Researcher: Which surface of the target, a DUF1993 domain-containing protein from Halieaceae, does this 70-residue minibinder cover?

Target: MSLSFYDATVKPLIATIKNLQRVMKVGQRHITEQSLDEQALLNAQLFHDMFDLRTQIFAVQMLAGHQGALRIAGISPTATGAIESFADVDATLVTLLDDLKRIDAEAYEHRMNEPVQCDLPIGSAHFNTALEHMQQWVMPHTFFHVTTAYNILRHKGVPLGKSDFLGMVNMRLEK

Starting binder: MRRLADRLRLTPEQKRQLRAVLKPRRNGPLDKVILAFLDGDDDDDDDSYDPFEVAFAIAFYLAWIELRER

The predicted pose of the binder on its target:
């Protein structure tokens, strides 16, 4: 029995983005219930040299989608507007999830061993295979920004816990 | 540490595209840093953001702009 490239990469990304969507909805509800400044939360940073919350979401979109699984799948991402509200965050994440769910797992599998080149302003990054690119760059980098978004909201007093972050897991508890 | 402008080789068109997207928006803290950099503010403190992180943000914006323009 072998694990498919899709199951090892795209499925975990979809799961974490769904969890982020839930986390951001908790934040949005908190803003409404506490009459908080939405822009103050979107501009909040965990530390002064780290991305603000708005940019954490943008990074997830661009890393997981545009530069990640959609690029490897050869699927053109759906264009999105600027993120200027929590409603815009939700629209962005819905669009990203819809795009990721359009990936054909069989076609994606055939690209696993293809080299990947990413052109950055500071130079070109090269990976020998798409598998290495997804496992070493896209996935841990996406998880970093998802976790940071959670931590910004938590630090700002949003009533979040690990169950909100983990979501539904295939786990059975026995006493 | 070298100024961000010295580390990034942005074309005039890329700079114009970034300004066009960032200036009319309600920008976050990082967006304001990028705009200041594009306007030639050489007095920016190198410690305000890691140049590597700013380069990622710029790359993301450029990719996002290209997508919107086809």
């Amino acid at each position: 029995m072998s694990l498919s490239f899709y199951d090892a990469t795209v499925k975990p990304l979809i799961a974490t983005i769904k969890n982020l969507q839930r986390v951001m909805k908790v934040g949005q509800r908190h803003i409404t219930e506490q009459s908080l400044d939405e822009q103050a939360l979107l501009n909040a940073q965990l530390f002064h040299d780290m991305f603000d919350l708005r940019t954490q979401i943008f990074a997830v979109q661009m890393l997981a989608g545009h530069q990640g699984a959609l690029r490897i799948a050869g699927i053109s991402p759906t264009a999105t507007g600027a993120i200027e509200s929590f409603a815009d965050v939700d629209a962005t994440l819905v669009t990203l999830l819809d795009d990721l769910k359009r990936i054909d797992a069989e076609a994606y599998e055939h690209r696993m061993n293809e080299p990947v080149q990413c052109d950055l302003p500071i130079g070109s990054a090269h990976f020998n295979t798409a598998l290495e690119h997804m496992q070493q760059w896209v996935m841990p980098h996406t998880f970093f920004h998802v976790t940071t978004a959670y931590n910004i909201l938590r630090h700002k007093g949003v009533p979040l816990g690990k169950s909100d972050f983990l979501g539904m897991v295939n786990m059975r508890l026995e006493k | 540490m070298r100024r961000l402008a010295d580390r990034l080789r942005l074309t005039p068109e890329q700079k114009r595209q970034l300004r066009a997207v960032l200036k009319p928006r309600r920008n976050g803290p990082l967006d304001k840093v990028i705009l200041a950099f594009l306007d030639g503010d050489d007095d920016d403190d190198d410690d305000s953001y890691d140049p590597f992180e700013v380069a990622f943000a710029i790359a993301f914006y450029l990719a996002w702009i290209e997508l919107r323009e086809r």

Modeller: A largely hydrophobic helical face around target F58 and M62, plus loops bearing F51, T80 and I122. All structures and outcomes here come from computation, not experiment. Each step is compared with the parent sequence, the best so far.

Researcher: Going by predicted binding, would I regret ordering N27H+L30S?

Modeller: Not really; it is about unchanged, so the parent stays. H27 makes no lasting contact. In helix 2, S30 still touches target F51 and adds hydrogen bonds to target D52, perhaps offsetting the lost leucine bulk.

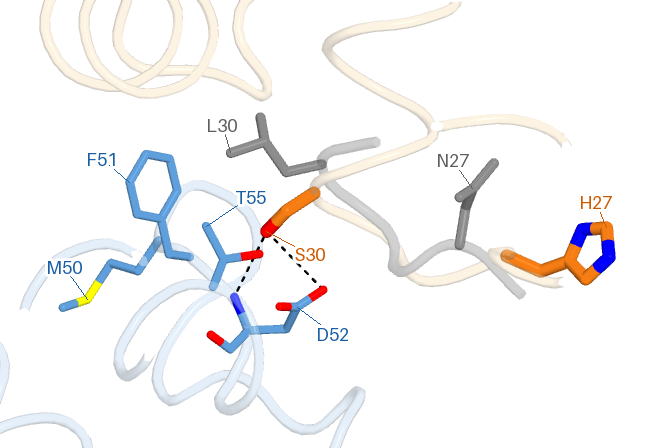
L30S and N27H near target F51, D52 and T55, with old side chains gray, new ones orange and target residues blue. Each close-up shows one of several predicted models, with close polar atoms joined by dashes; the description keeps to bonds found in a majority of the models.

Researcher: Characterise the predicted outcome of D45E+A55S.

Modeller: Improved binding, and both carry forward. Binder position 45 stays off the interface. In helix 3, A55 only grazed target P121 and I122; S55 rests against both and hydrogen-bonds to the I122 backbone. Binder L8, R9 and I58 also engage that loop, so anchoring it probably helps.

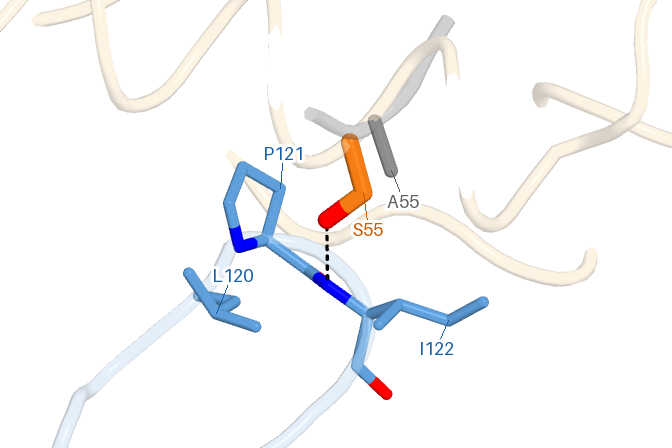
A55S beside target L120, P121 and I122.

Researcher: Is R26M+E53V+R70G predicted to bind better than the parent sequence?

Modeller: No, far worse. M26 settles against target Q39 and E84, V53 keeps target F51, and G70 loses arginine's hydrogen bond to target S76. These contacts hardly explain so large a drop.

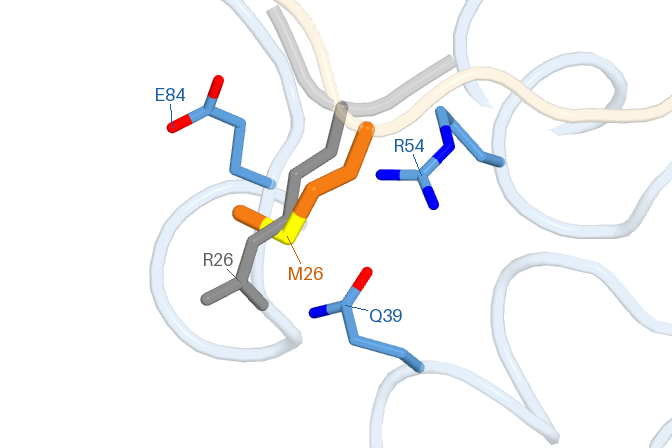
R26M with target Q39, R54 and E84.

Researcher: Say what E53D+F56V+A63E does to the modelled interaction.

Modeller: It tightens it, giving a new parent. All lie in helix 3. D53 keeps target F51, and the smaller V56 keeps target W137 but gives up L120 and H141. Where alanine touched target H66, E63 hydrogen-bonds to target Q67. That polar pairing may help, though it isn't isolated.

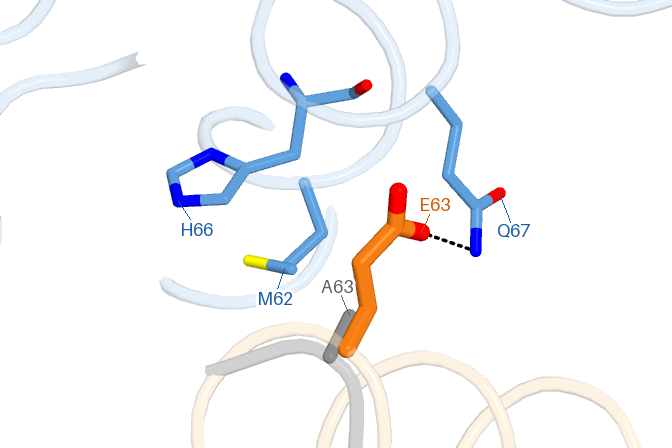
A63E near target M62, H66 and Q67.

Researcher: True or false: R9Q+I58L+E63L is predicted to bind less tightly than the parent.

Modeller: True. Q9 keeps the backbone hydrogen bond to target P121, and L58 still lies against that proline. L63 touches target M62 and Q67 but cannot hydrogen-bond through its side chain, a plausible cost.

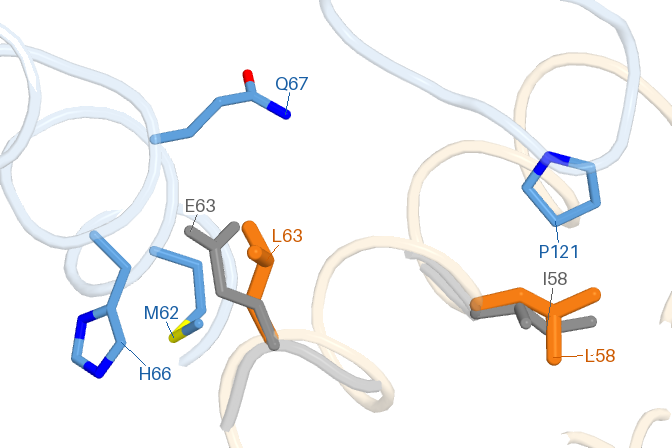
E63L and I58L with target M62, H66, Q67 and P121.

Researcher: Would the predictions make me regret ordering L8Y+F60M?

Modeller: Probably; binding gets much worse. Y8 retains leucine's contacts with target P121 and I122. Binder F60 spanned target F58, A59, M62, L63 and Q67, whereas M60 misses the last two. A flexible chain may fill this patch less well than a ring.

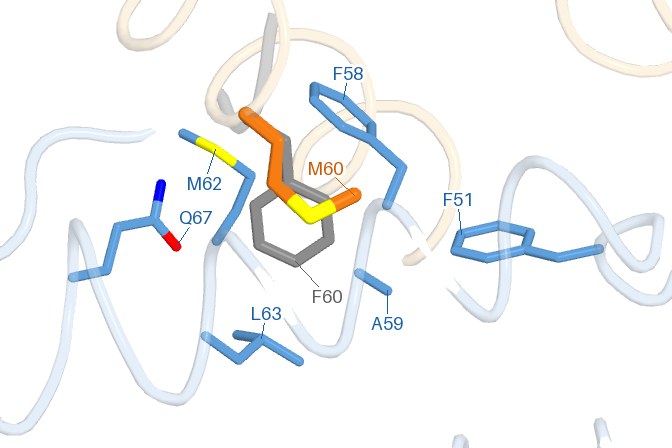
F60M with target F58, A59, M62, L63 and Q67.

Researcher: What binding outcome is expected for W64Y+L67V?

Modeller: An improvement, so this becomes the parent. Like tryptophan, Y64 sits on target F58, M62 and T80; it hydrogen-bonds to the backbone of G81 as well as T80. V67 keeps leucine's contacts with target H66, P77 and A79. Smaller side chains may fit this loop better.

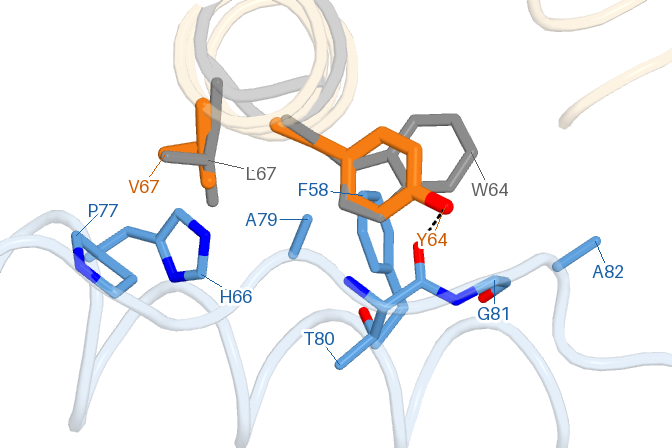
W64Y and L67V near target F58, H66, P77, T80 and G81.

Researcher: Is R7Q+P29K+F60D the better binder in the model?

Modeller: No, a poorer one. Q7 eases off target I122. K29 trades proline's contacts with target N43, Q45 and D52 for a hydrogen bond to the H48 backbone. D60 keeps only target F58 and M62, placing a charge on a hydrophobic patch. Any could contribute.

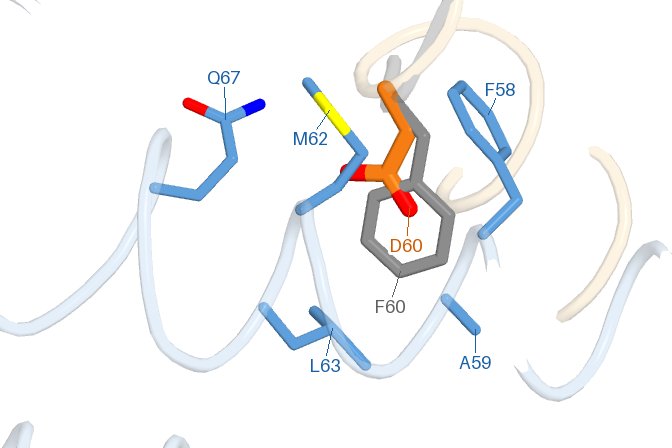
F60D with target F58, A59, M62, L63 and Q67.

Researcher: What does L8Q+F52V do to the predicted interaction?

Modeller: It loosens it greatly. Binder L8 lay against target P121 and I122, and binder F52 against target I122 and W137; neither replacement holds a contact. Binder R9's backbone hydrogen bond goes too, suggesting a lost hydrophobic grip on that loop.

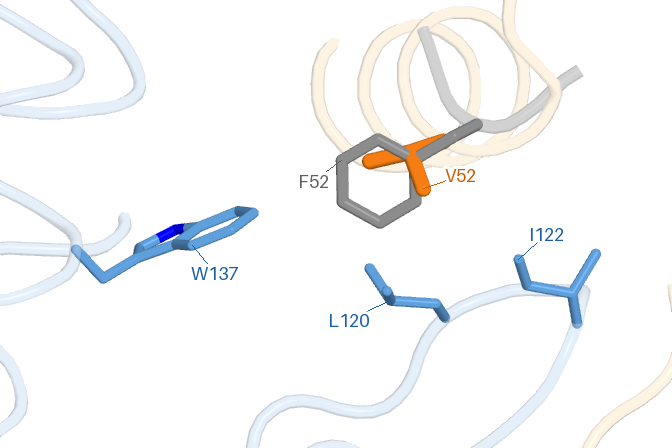
F52V near target L120, I122 and W137.

Researcher: True or false: R9P+F52L+R70Q has weaker computed binding than the parent.

Modeller: True, far weaker. P9 lacks the backbone NH to donate a hydrogen bond, and the link to target P121 disappears. L52 only brushes target L120 and I122, losing W137, so hydrophobicity alone may not suffice. Q70 drops only marginal contacts.

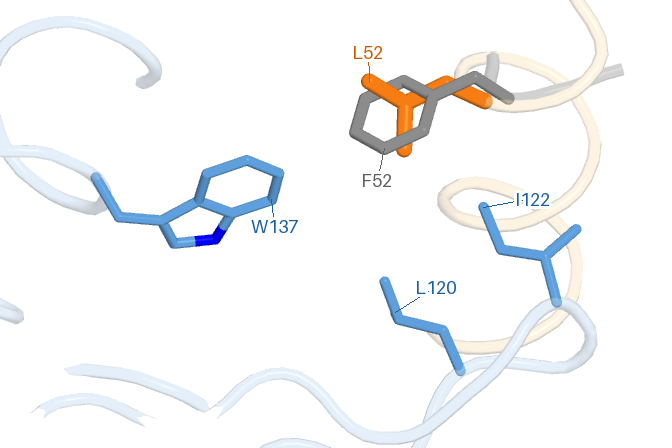
F52L near target L120, I122 and W137.

Researcher: Is Y49Q+Y64I an order I'd regret, on predicted binding?

Modeller: Probably; it falls sharply. Loop residue Q49 loses tyrosine's hydrogen bond to target Q45. I64 still meets target F58 and M62 but loses the backbone hydrogen bonds to T80 and G81. Both sites may need a ring with a polar group.

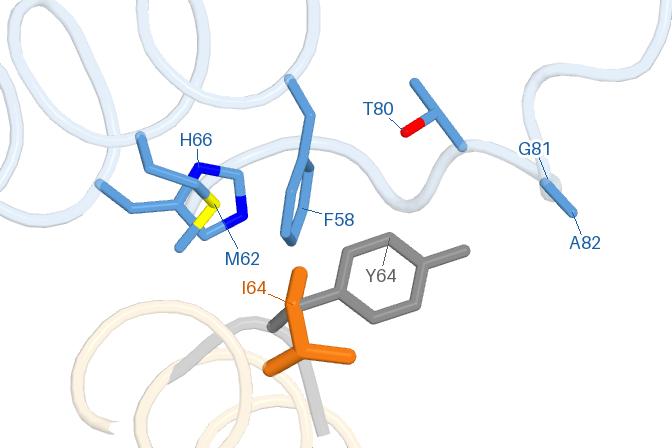
Y64I with target F58, M62, H66, T80 and G81.

Researcher: Characterise the modelled outcome of R9Y+R25Y+F60L.

Modeller: Impaired binding. Y25 gains target R54 and a hydrogen bond to the I83 backbone, but Y9 leaves target P121, L60 falls short of target Q67, and binder R26 releases target E84. The losses seem to outweigh the gains.

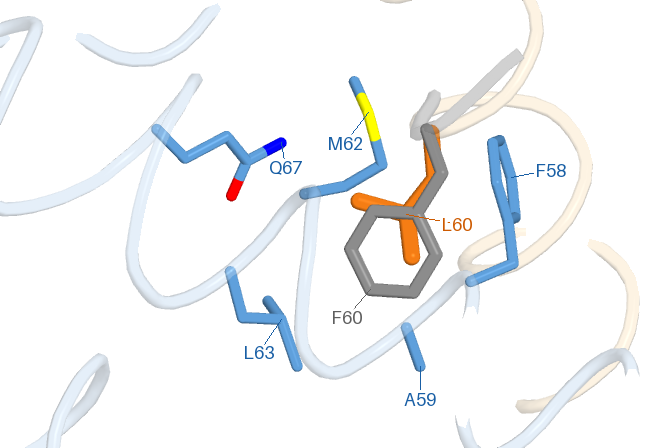
F60L with target F58, A59, M62, L63 and Q67.

Researcher: Should R26I+L30E outbind the parent, according to the predictions?

Modeller: No, it is much poorer. I26 loses arginine's contact with target Q39 and backbone hydrogen bond to target E84. E30 hydrogen-bonds to target T55 but sits near target D52, likely repelling it, as neutral leucine and serine would not.

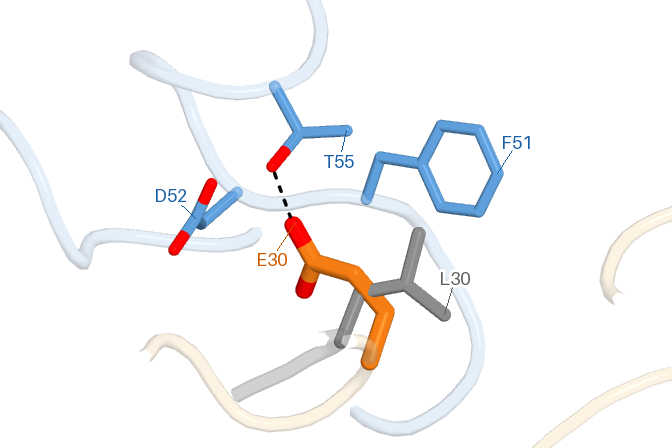
L30E beside target F51, D52 and T55.

Researcher: Say how D31S+E63Y affects the computed interaction.

Modeller: It loosens it markedly. Binder position 31 has no stable target contact either way. Y63 leans on target H66 and Q67 but, like leucine earlier, lacks glutamate's hydrogen bond, which may matter. Binder R26 also loses its contacts.

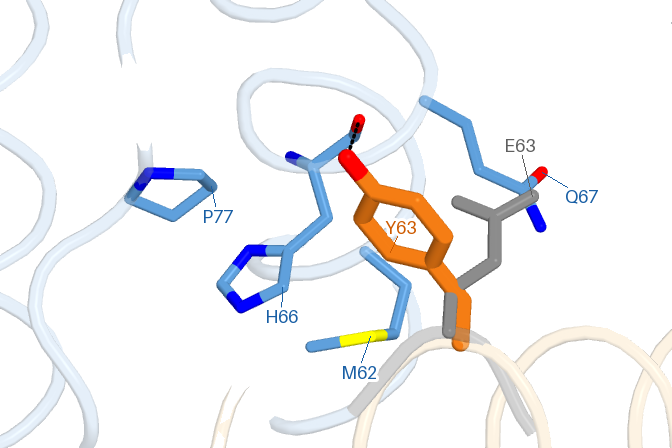
E63Y near target M62, H66, Q67 and P77.

Researcher: True or false: F52V+D53S is expected to bind less tightly than the parent.

Modeller: True. S53 keeps target F51, but V52 loses target W137 and only skims I122, again suggesting the ring matters. Binder E63 gains a salt bridge to target R71, apparently too little to compensate.

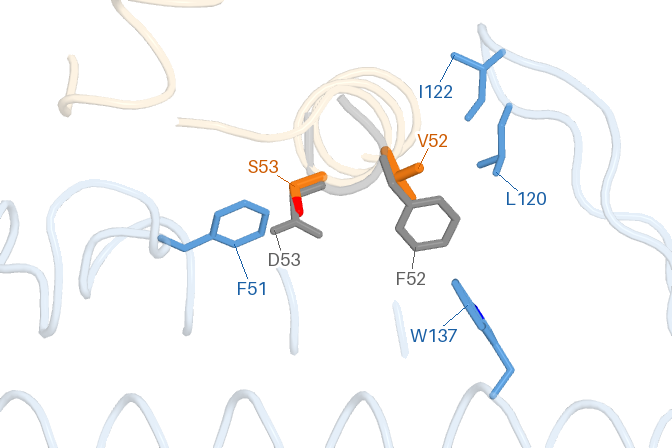
F52V and D53S with target F51, L120, I122 and W137.

Researcher: Which design is best overall?

Modeller: The one carrying D45E+E53D+A55S+F56V+A63E+W64Y+L67V, predicted to bind far better than the start, with a confidently modelled interface: MRRLADRLRLTPEQKRQLRAVLKPRRNGPLDKVILAFLDGDDDDEDDSYDPFDVSVAIAFYLEYIEVRER

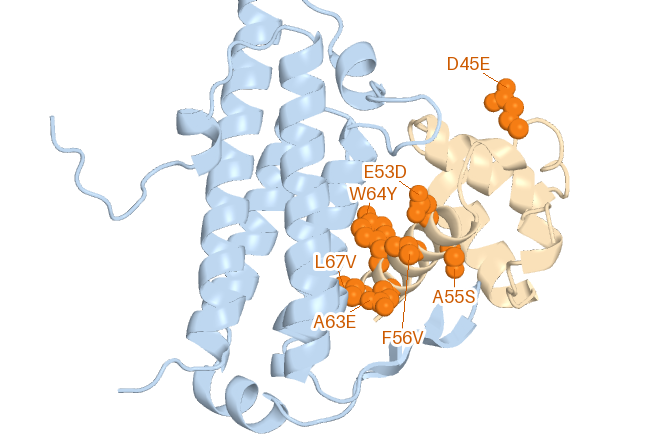
The final complex, target pale blue and binder pale orange, with side chains that differ from the start as orange spheres.

Researcher: What does this target want from a binder?

Modeller: Substitutions came in groups, so individual roles are inferred. The predictions favor aromatic binder residues: F60 on the target's F58/M62 patch, F52 against I122 and W137, Y64 reaching the T80/G81 backbone, and Y49 by Q45. They favor binder L8, R9 and a small polar S55 holding the target's P121/I122 loop, glutamate at 63 facing target Q67, and arginine at 26, while valine suffices at 56 and 67. They disfavor removing those rings, proline at 9, hydrophobic replacements at 26 or 63, and acidic side chains at 30 or 60.